Interviewer: The target is the DUF2712 domain-containing protein from Bifidobacterium mongoliense: MYAWSNTYRTPPRAKQDRSSSYVKLNAKSNGGSIWAWIETPSSTNVGTAVVNVGVGQQRFITQNVYENGYRQALLGVSDANSDLAAAKVSGVWSSDSV

The starting antibody Fv, numbered sequentially along each chain, is: VH: DVKLQESGGGLVQPGGSLKLSCAASGFTISSYDMSWVRQTPEKRLEWVAYISSSRGTTYYPDTVKGRFTISRDNAKNTLYLQMNSLKEDTAMYYCARDSPRPQLKRLMDVWGAGTTVTVSS VL: DIQMTQSPSSLSASLGGKVTITCKASQDLHSNLAWYQHKPGKGPRLLIHYTSRLQPGIPSRFSGSGSGRDYSFSISNLEPEDIATYYCLQYYSLPTFGGGTKLEIK

Predicted starting complex, target first:
Amino acid sequence: MYAWSNTYRTPPRAKQDRSSSYVKLNAKSNGGSIWAWIETPSSTNVGTAVVNVGVGQQRFITQNVYENGYRQALLGVSDANSDLAAAKVSGVWSSDSV
Amino acid sequence: DVKLQESGGGLVQPGGSLKLSCAASGFTISSYDMSWVRQTPEKRLEWVAYISSSRGTTYYPDTVKGRFTISRDNAKNTLYLQMNSLKEDTAMYYCARDSPRPQLKRLMDVWGAGTTVTVSS
Amino acid sequence: DIQMTQSPSSLSASLGGKVTITCKASQDLHSNLAWYQHKPGKGPRLLIHYTSRLQPGIPSRFSGSGSGRDYSFSISNLEPEDIATYYCLQYYSLPTFGGGTKLEIK
């Protein structure tokens, strides 16, 4: 993940079934946690959970992307720390957990 | 009903000082990141101060750093902007609440109507 | 700091028409670009975030697009209440506004 911004959205990936999405935060330059959620390229109205993810943690993210007829998903993240400092983060995510 | 109301603007001479106030109602000011933004006579908007909710960390652009101080009084639910060594600072000054939504981080979702500061000899 | 160049500085258009405003950034914003409406005597109002995402309650005749350094904002079916000054805001880094566009209806 790119660390310059307080918020970041990944390039989209195929969404192939109704399973939850997945995120793991491996490192964060300013410590603390991130918020993570799921969107599509055209819409945020997919019933996404917004989950807090600490360094070393992984979470499933529930959403209705496939159910609502979309076939692409992207991960949104933002720095959960309350400041203007940019953060460098690294981790993994997938649109489908199966 | 969420509101912000600025006060304390006026006419001041170059080199002078002024303290602006922003009274919040309908929400607890200490729970939100807060900002001051000004509109110059040329109608440009400029961010001039920020204070974080958690640690009270402050940030300023170089144009006002060292001259302006943002602060808050949680008991009075009020945000302040102390402005010193005034020069090219004539503007309408707005206080603003940063959005608490993760998707809208750094975006201001509630603004006051502003208070005018005029720096004139 | 990221510099924002907004064009044009003013517009005059007819009711029912369409206008387009542009912002160019000095570096890639990764779509972290918002649009505000500002009317005299009031604080600015957030219309659009993340290039194209409308805020709740904002009519669909407002739209945004763009990527990288180049972004556009449009209003179709212009109405009298659209008379305002419009600003882009980048929030990829420390926030900076475009120079504003004053919209008048003739």
């Amino acid at each position: 993940m790119y660390a310059w911004s307080n918020t970041y959205r990944t390039p989209p990936r195929a969404k192939q079934d109704r399973s939850s999405s997945y995120v793991k935060l491996n490192a964060k330059s300013n410590g603390g946690s991130i918020w993570a959620w799921i969107e599509t390229p055209s819409s945020t109205n997919v019933g996404t959970a917004v989950v807090n993810v600490g360094v070393g943690q992984q979470r499933f993210i529930t959403q209705n992307v496939y159910e609502n007829g979309y076939r692409q998903a992207l991960l949104g993240v933002s720095d959960a720390n309350s400041d203007l400092a940019a953060a460098k983060v690294s981790g993994v995510w997938s649109s489908d957990s199966v | 009903d969420v509101k912000l109301q600025e006060s304390g603007g006026g006419l001041v001479q170059p080199g002078g000082s002024l303290k602006l106030s922003c009274a919040a109602s309908g929400f607890t000011i200490s729970s939100y990141d807060m900002s001051w933004v000004r509109q110059t006579p040329e109608k440009r908007l400029e961010w001039v101060a920020y204070i974080s909710s958690s640690r009270g960390t402050t940030y300023y652009p170089d144009t006002v750093k060292g001259r302006f101080t943002i602060s808050r009084d949680n008991a009075k639910n009020t945000l302040y902007l102390q402005m010193n060594s005034l020069k090219e600072d004539t503007a309408m000054y707005y206080c603003a609440r940063d959005s608490p939504r993760p998707q809208l981080k750094r975006l201001m979702d509630v603004w006051g109507a502003g208070t005018t500061v005029t720096v004139s000899s | 700091d990221i510099q924002m160049t907004q064009s044009p500085s003013s517009l005059s258009a007819s009711l029912g028409g369409k206008v387009t405003i542009t912002c160019k950034a000095s570096q890639d914003l990764h779509s972290n670009l918002a649009w505000y409406q500002h009317k005299p005597g009031k604080g600015p109002r957030l219309l659009i975030h993340y290039t194209s995402r409308l805020q709740p309650g904002i009519p669909s005749r407002f739209s945004g697009s763009g990527s990288g350094r180049d972004y556009s904002f449009s209003i179709s079916n212009l109405e009298p209440e659209d008379i305002a000054t419009y600003y882009c805001l980048q929030y990829y880094s420390l926030p900076t506004f475009g120079g504003g566009t004053k919209l008048e209806i003739k």

Designer: All structures and binding effects here are predicted from modelled interfaces, not measured.

Interviewer: Which way does affinity move with the first step, heavy-chain Y50M?

Designer: Downward, by prediction, so the starting design stays. Heavy-chain Tyr50, in CDR-H2, lies against the target's loop residues Asp83 and Leu84. Methionine is hydrophobic too, but its flexible chain may be a poor substitute for a flat ring. That is an inference, since the variant has no reliable modelled pose.

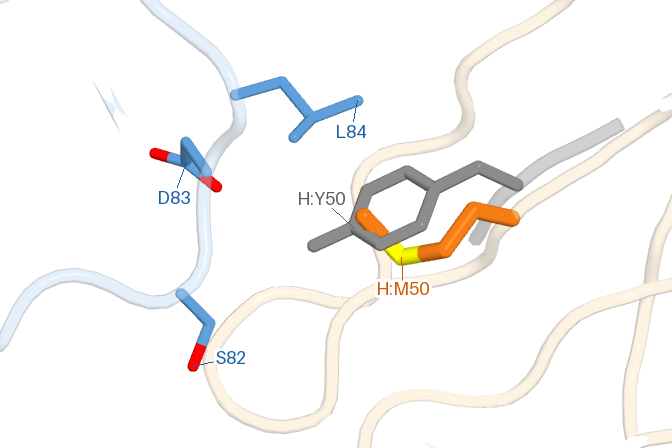
Heavy-chain Y50M, with the old side chain in gray, the new one in orange, and target Ser82, Asp83 and Leu84 in blue. The close-ups each come from a single predicted structure, whose polar contacts are dashed; the text follows the consensus of the predictions, so the two can differ.

Interviewer: Does light-chain Y50D bind more tightly than the best design so far?

Designer: No, predicted binding is weaker. This tyrosine, in CDR-L2, rests against target Arg9, and aromatic rings make good partners for arginine's flat, charged end. Aspartate offers an opposite charge, which apparently does not make up for the ring. Its own contacts are uncertain.

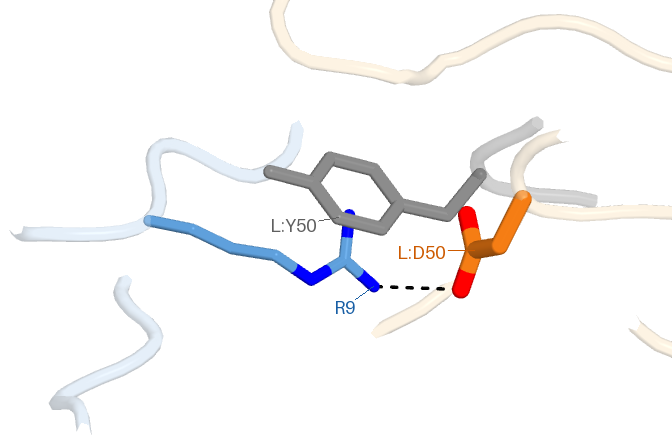
Light-chain Y50D beside target Arg9.

Interviewer: If I leave heavy-chain Q103P off a test panel, do I miss a better binder?

Designer: No, drop it; predicted binding falls sharply. Heavy-chain Gln103, in CDR-H3, leans on Trp37 in a target strand. Proline shortens that reach, removes a backbone NH and restricts the loop's shape. Any of these could matter, and the variant cannot be placed confidently enough to tell.

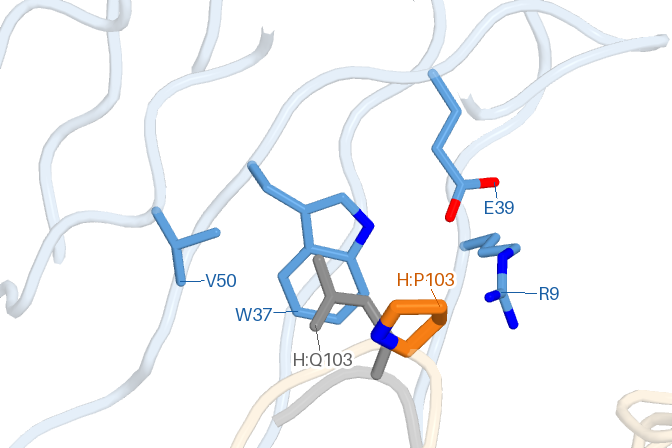
Heavy-chain Q103P with target Arg9, Trp37, Glu39 and Val50.

Interviewer: How do you rate heavy-chain S54L as a change to binding?

Designer: Most likely harmful, according to the prediction. Heavy-chain Ser54, in CDR-H2, only grazes target Ser82, so the old contact does little to explain the loss, and no dependable new pose emerges. A bulkier, oily side chain may be unwelcome beside this polar stretch of the target.

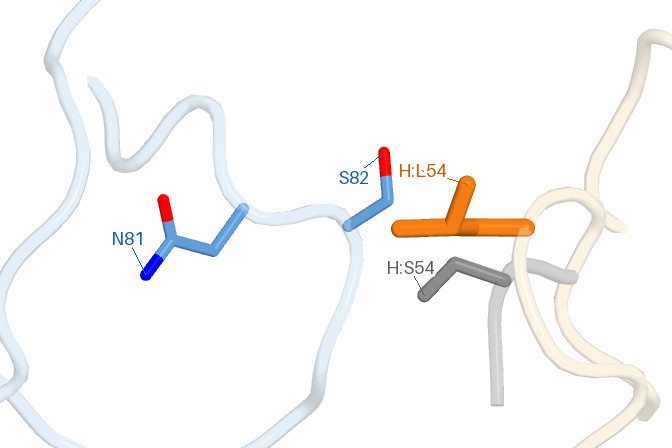
Heavy-chain S54L near target Asn81 and Ser82.

Interviewer: True or false: heavy-chain Q103N costs the antibody some binding.

Designer: True, and the predicted loss is large. Asparagine keeps glutamine's amide but is one carbon shorter, so it may fail to reach target Trp37, though its placement is unresolved. Since proline also fares badly, glutamine's length looks like part of what this position needs.

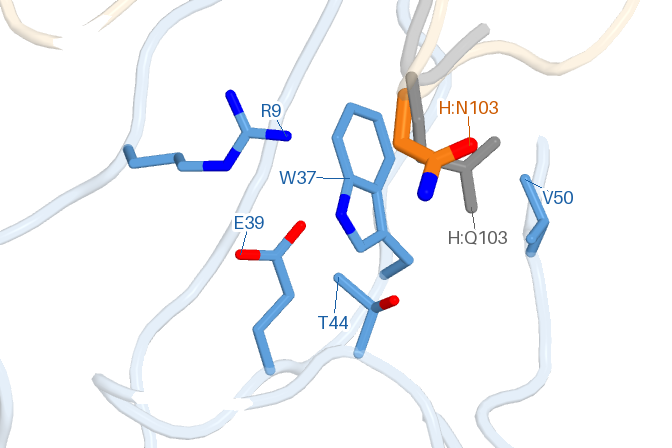
Heavy-chain Q103N among target Arg9, Trp37, Glu39, Thr44 and Val50.

Interviewer: Imagine the best design so far with only heavy-chain K105Y changed. How does its affinity compare?

Designer: It is predicted to be lower. Heavy-chain Lys105, in CDR-H3, touches target Asn6 and Asp79 and hydrogen-bonds to the backbone of Asp79 and Asn81. A flexible chain ending in an amine suits backbone carbonyls, and a rigid ring may struggle to reproduce that fit. The model gives no firm picture of the tyrosine.

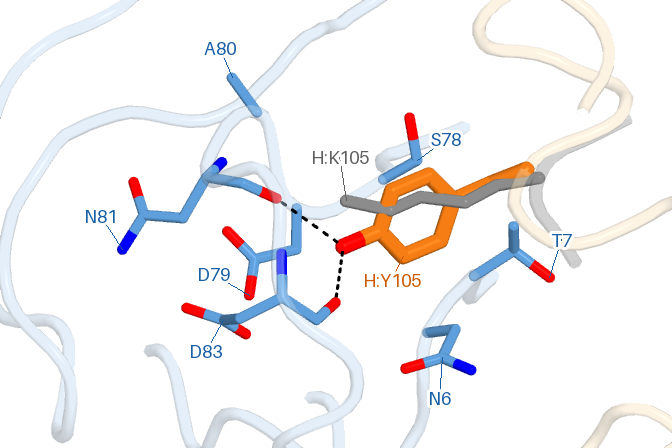
Heavy-chain K105Y with target residues including Asn6, Asp79 and Asn81.

Interviewer: In which direction does light-chain Y92V take affinity?

Designer: The computed affinity goes down. Light-chain Tyr92, in CDR-L3, spreads across target Tyr2, Trp4 and Ser5. Valine is probably too short to cover the same patch, although how this variant sits on the target remains unclear.

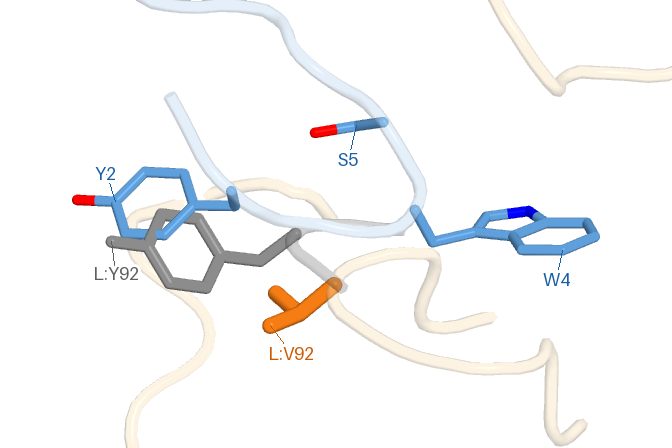
Light-chain Y92V beside target Tyr2, Trp4 and Ser5.

Interviewer: Is heavy-chain K105I a tighter binder than the best design so far?

Designer: No, it is expected to bind more weakly. Isoleucine keeps a hydrocarbon surface, but its side chain cannot replace lysine's hydrogen bonds to the target backbone at Asp79 and Asn81. Without a trustworthy pose, I can only infer that packing alone is insufficient here.

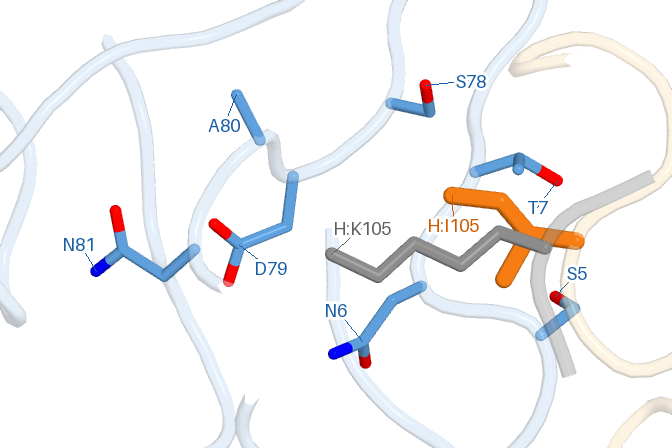
Heavy-chain K105I with target residues including Asn6, Ser78, Asp79 and Asn81.

Interviewer: Would skipping light-chain Y50R mean passing over a better binder?

Designer: No, predicted binding declines. The mutation replaces the ring against target Arg9 with another positive charge, where light-chain Arg53 is already close by. Repulsion is plausible, but the new geometry is uncertain. With aspartate also losing ground, the simpler reading is that the tyrosine itself matters.

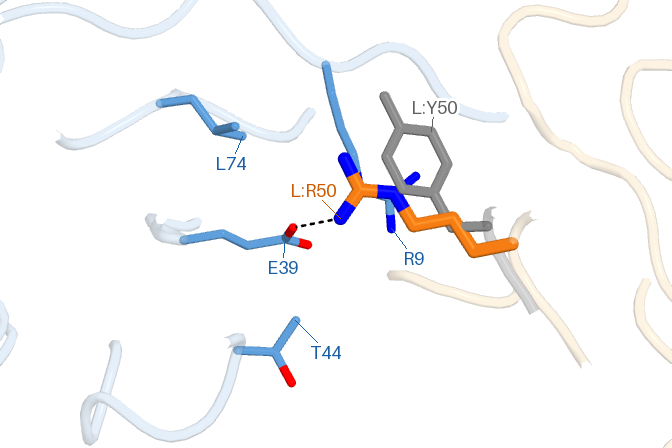
Light-chain Y50R with target Arg9, Glu39, Thr44 and Leu74.

Interviewer: What is your rating of heavy-chain Y50L?

Designer: Probably harmful to binding, as modelled, so the starting design is still the best so far. Like methionine, leucine yields no convincing arrangement to replace tyrosine's contacts with target Asp83 and Leu84. Together they suggest that this spot needs more than hydrophobicity, perhaps the ring, its hydroxyl or both.

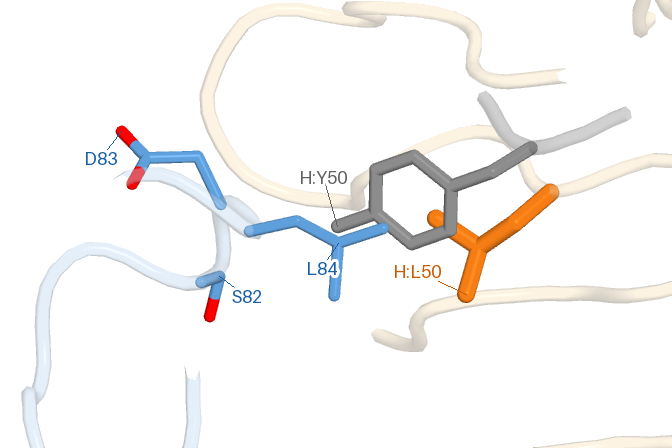
Heavy-chain Y50L beside target Ser82, Asp83 and Leu84.

Interviewer: True or false: light-chain P95Y gives up some binding.

Designer: False; predicted binding improves greatly, and this becomes the best design so far. Light-chain Pro95, in CDR-L3, has no consistent contact with the target. Tyrosine reaches target Leu84, which the starting design already meets with heavy-chain Trp47, Tyr50 and Tyr59. Another ring plausibly helps enclose that hydrophobic side chain.

Other contacts change too. Heavy-chain Tyr59 gains a hydrogen bond to target Asp83, and heavy-chain Arg106 gains them to target Asn6 and the Ala85 backbone. Heavy-chain Lys105 stops packing against target Asp79, and light-chain Arg53 lets go of target Thr40 and Thr44. The benefit may therefore reflect a wider settling of the interface.

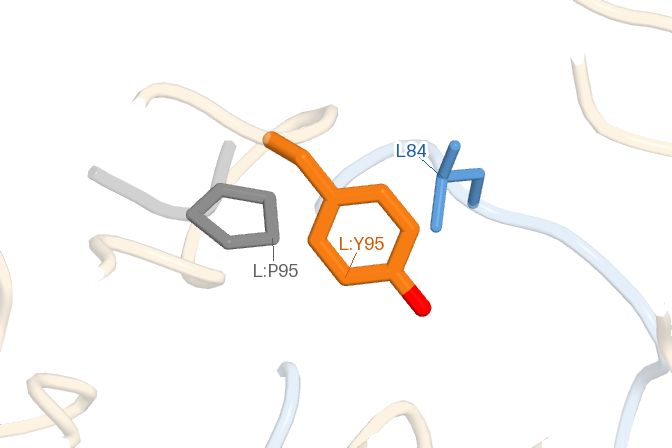
Light-chain P95Y beside target Leu84.

Interviewer: Picture that design, with light-chain Tyr95 carried forward, plus heavy-chain K105Y. How does affinity compare?

Designer: It is predicted to be lower in this setting too. Here lysine touches target Ser78 and bonds to the Asp79 and Asn81 backbone. Tyrosine lies against target Asn6, Ser78 and Asp79 and keeps the Asn81 bond, but trades the Asp79 backbone for that of Asp83.

Nearby, heavy-chain Arg106 gains a salt bridge to target Asp83 but loses its bond to Ala85, while heavy-chain Tyr59 goes from hydrogen-bonding with Asp83 to packing against it. These mixed exchanges do not clearly explain the decline, though lysine's charged tip may suit the site better.

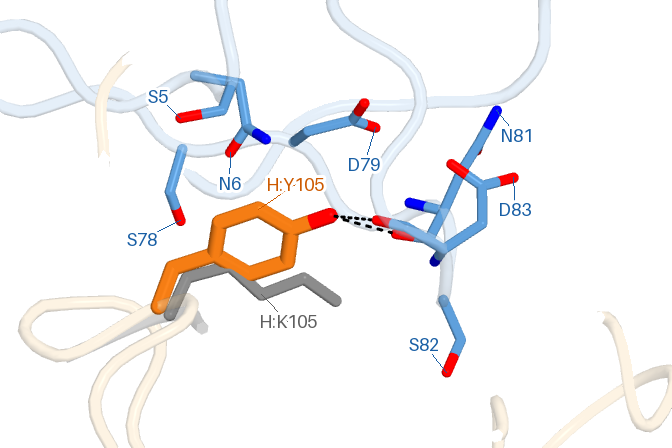
Heavy-chain K105Y with target residues including Asn6, Ser78, Asp79, Asn81 and Asp83.

Interviewer: Where does affinity go with light-chain Y92R?

Designer: Steeply downward, in the prediction. In the best design so far, light-chain Tyr92 sits against target Ala86, whereas arginine merely brushes target Ala3 and Trp4. The antibody also shifts. Light-chain Arg53 and Leu94 pick up target Pro41 and Trp4, respectively, but heavy-chain Asp33 and Ser53 lose their hydrogen bonds to target Ser82, and heavy-chain Trp47 leaves Leu84. That loosened grip on the target loop probably contributes.

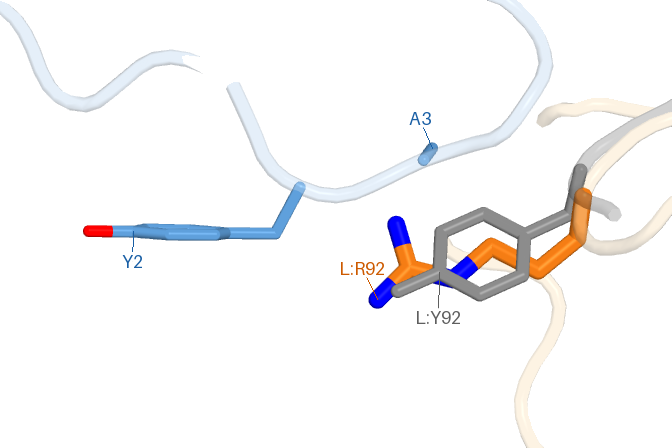
Light-chain Y92R near target Tyr2 and Ala3, with the old binder laid onto the new pose.

Interviewer: Does heavy-chain D33W hold the target more tightly than the best design so far?

Designer: No, modelled binding is far weaker. Heavy-chain Asp33, in CDR-H1, hydrogen-bonds to target Ser82. Tryptophan covers target Asn81, Ser82 and Asp83 but gives up that bond. Despite some gains elsewhere, heavy-chain Ser53 also loses its bond to Ser82, and heavy-chain Arg106 its bond to the Ala85 backbone. Broader contact seems a poor trade for a well-fitted polar network.

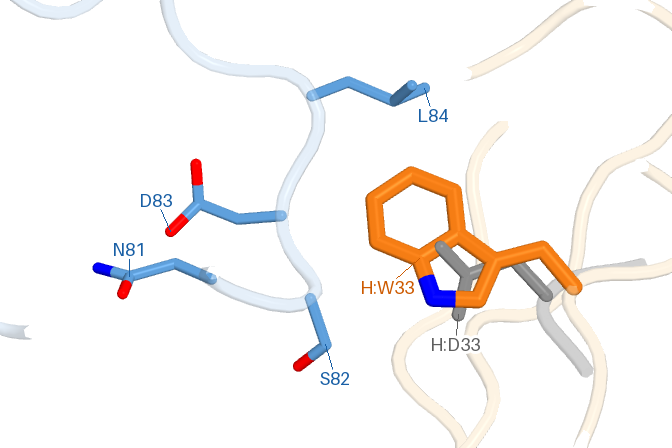
Heavy-chain D33W with target Asn81, Ser82, Asp83 and Leu84.

Interviewer: With light-chain Tyr95 in place, would omitting heavy-chain Q103P mean missing a better binder?

Designer: No, leave it out; predicted binding again drops a long way. Heavy-chain Gln103 now uses its backbone to hydrogen-bond to target Arg9, as well as touching Trp37. Proline could disturb both by reshaping the loop, though the model settles on no clear complex. The light-chain improvement does not rescue this mutation.

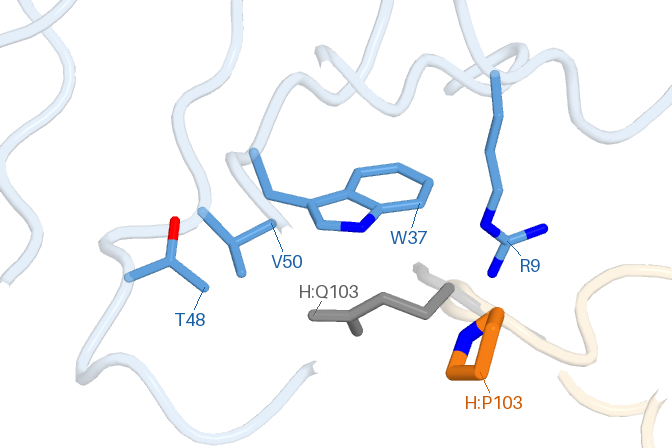
Heavy-chain Q103P with target Arg9, Trp37, Thr48 and Val50.

Interviewer: Rate light-chain Y91R for its effect on binding.

Designer: Most likely very harmful, going by the prediction. Light-chain Tyr91, in CDR-L3, bonds through its backbone to target Asn6. With arginine, the backbone bonds to target Ser5 instead, and the side chain bonds to Asn6 and Thr7. Meanwhile, heavy-chain Arg106 loses its bond to Asn6, and heavy-chain Gln103 its bond to Arg9. The new arginine may be making its contacts at the expense of CDR-H3.

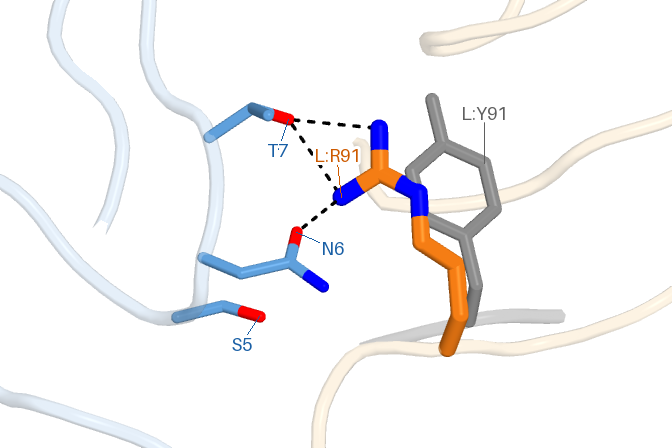
Light-chain Y91R beside target Ser5, Asn6 and Thr7.

Interviewer: True or false: light-chain S93N sacrifices some binding.

Designer: False; it is predicted to gain binding and becomes the best design so far. Light-chain Ser93, in CDR-L3, hardly reaches target Leu84. Asparagine nestles against target Ala86 and hydrogen-bonds to its backbone, so the longer polar side chain seems to span a gap that serine cannot. Heavy-chain Tyr50 and Tyr59 also gain packing against target Asp83, and Tyr59 against Ala85, while light-chain His30 loses touch with target Trp4.

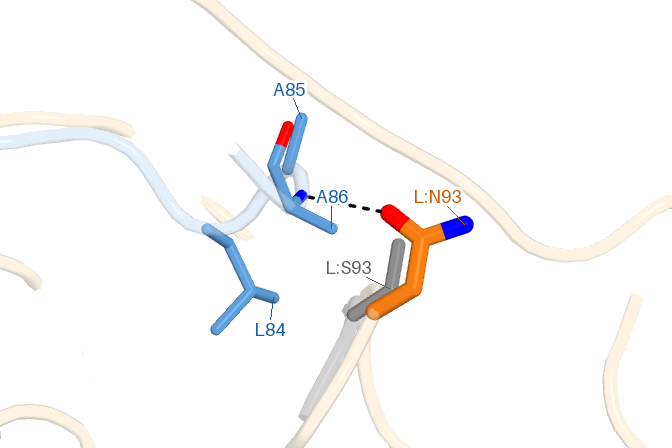
Light-chain S93N beside target Leu84, Ala85 and Ala86.

Interviewer: Which design ranks best overall?

Designer: The one carrying light-chain P95Y and S93N, with the heavy chain unchanged. It is predicted to bind far better than the start, and its interface is modelled with confidence. Its sequence is: VH: DVKLQESGGGLVQPGGSLKLSCAASGFTISSYDMSWVRQTPEKRLEWVAYISSSRGTTYYPDTVKGRFTISRDNAKNTLYLQMNSLKEDTAMYYCARDSPRPQLKRLMDVWGAGTTVTVSS VL: DIQMTQSPSSLSASLGGKVTITCKASQDLHSNLAWYQHKPGKGPRLLIHYTSRLQPGIPSRFSGSGSGRDYSFSISNLEPEDIATYYCLQYYNLYTFGGGTKLEIK

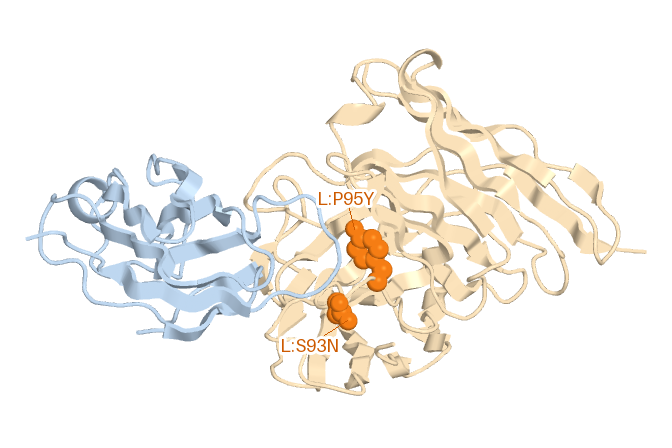
The whole final complex, with the target in pale blue, the antibody in pale orange, and light-chain Tyr95 and Asn93 as orange spheres.

Interviewer: So what does this target want from a binder?

Designer: The predictions favor a close hold on the target stretch from Ser78 to Ala86. Its Leu84 suits aromatic neighbors: heavy-chain Trp47, Tyr50 and Tyr59, joined by light-chain Tyr95. The polar groups around it suit hydrogen-bonding partners of matching reach. Short heavy-chain Asp33 and Ser53 meet target Ser82, and light-chain Asn93 meets the Ala86 backbone. Long, positive heavy-chain Lys105 and Arg106 bond to the target backbone, with Arg106 also forming a salt bridge to Asp79.

On the target's strands, the predictions favor keeping heavy-chain Gln103 against Trp37, light-chain Tyr50 against Arg9 and light-chain Tyr92 against Ser5. Heavy-chain Pro102 also touches target Trp35 and Val50, though no step varies it.

They argue against trading the contacting tyrosines for aliphatic or charged residues, shortening or stiffening heavy-chain Gln103, swapping heavy-chain Lys105 for an uncharged bulky residue, or placing large hydrophobic groups beside target Ser82. Both favored mutations add contact where the antibody has little, while leaving the surrounding network largely intact.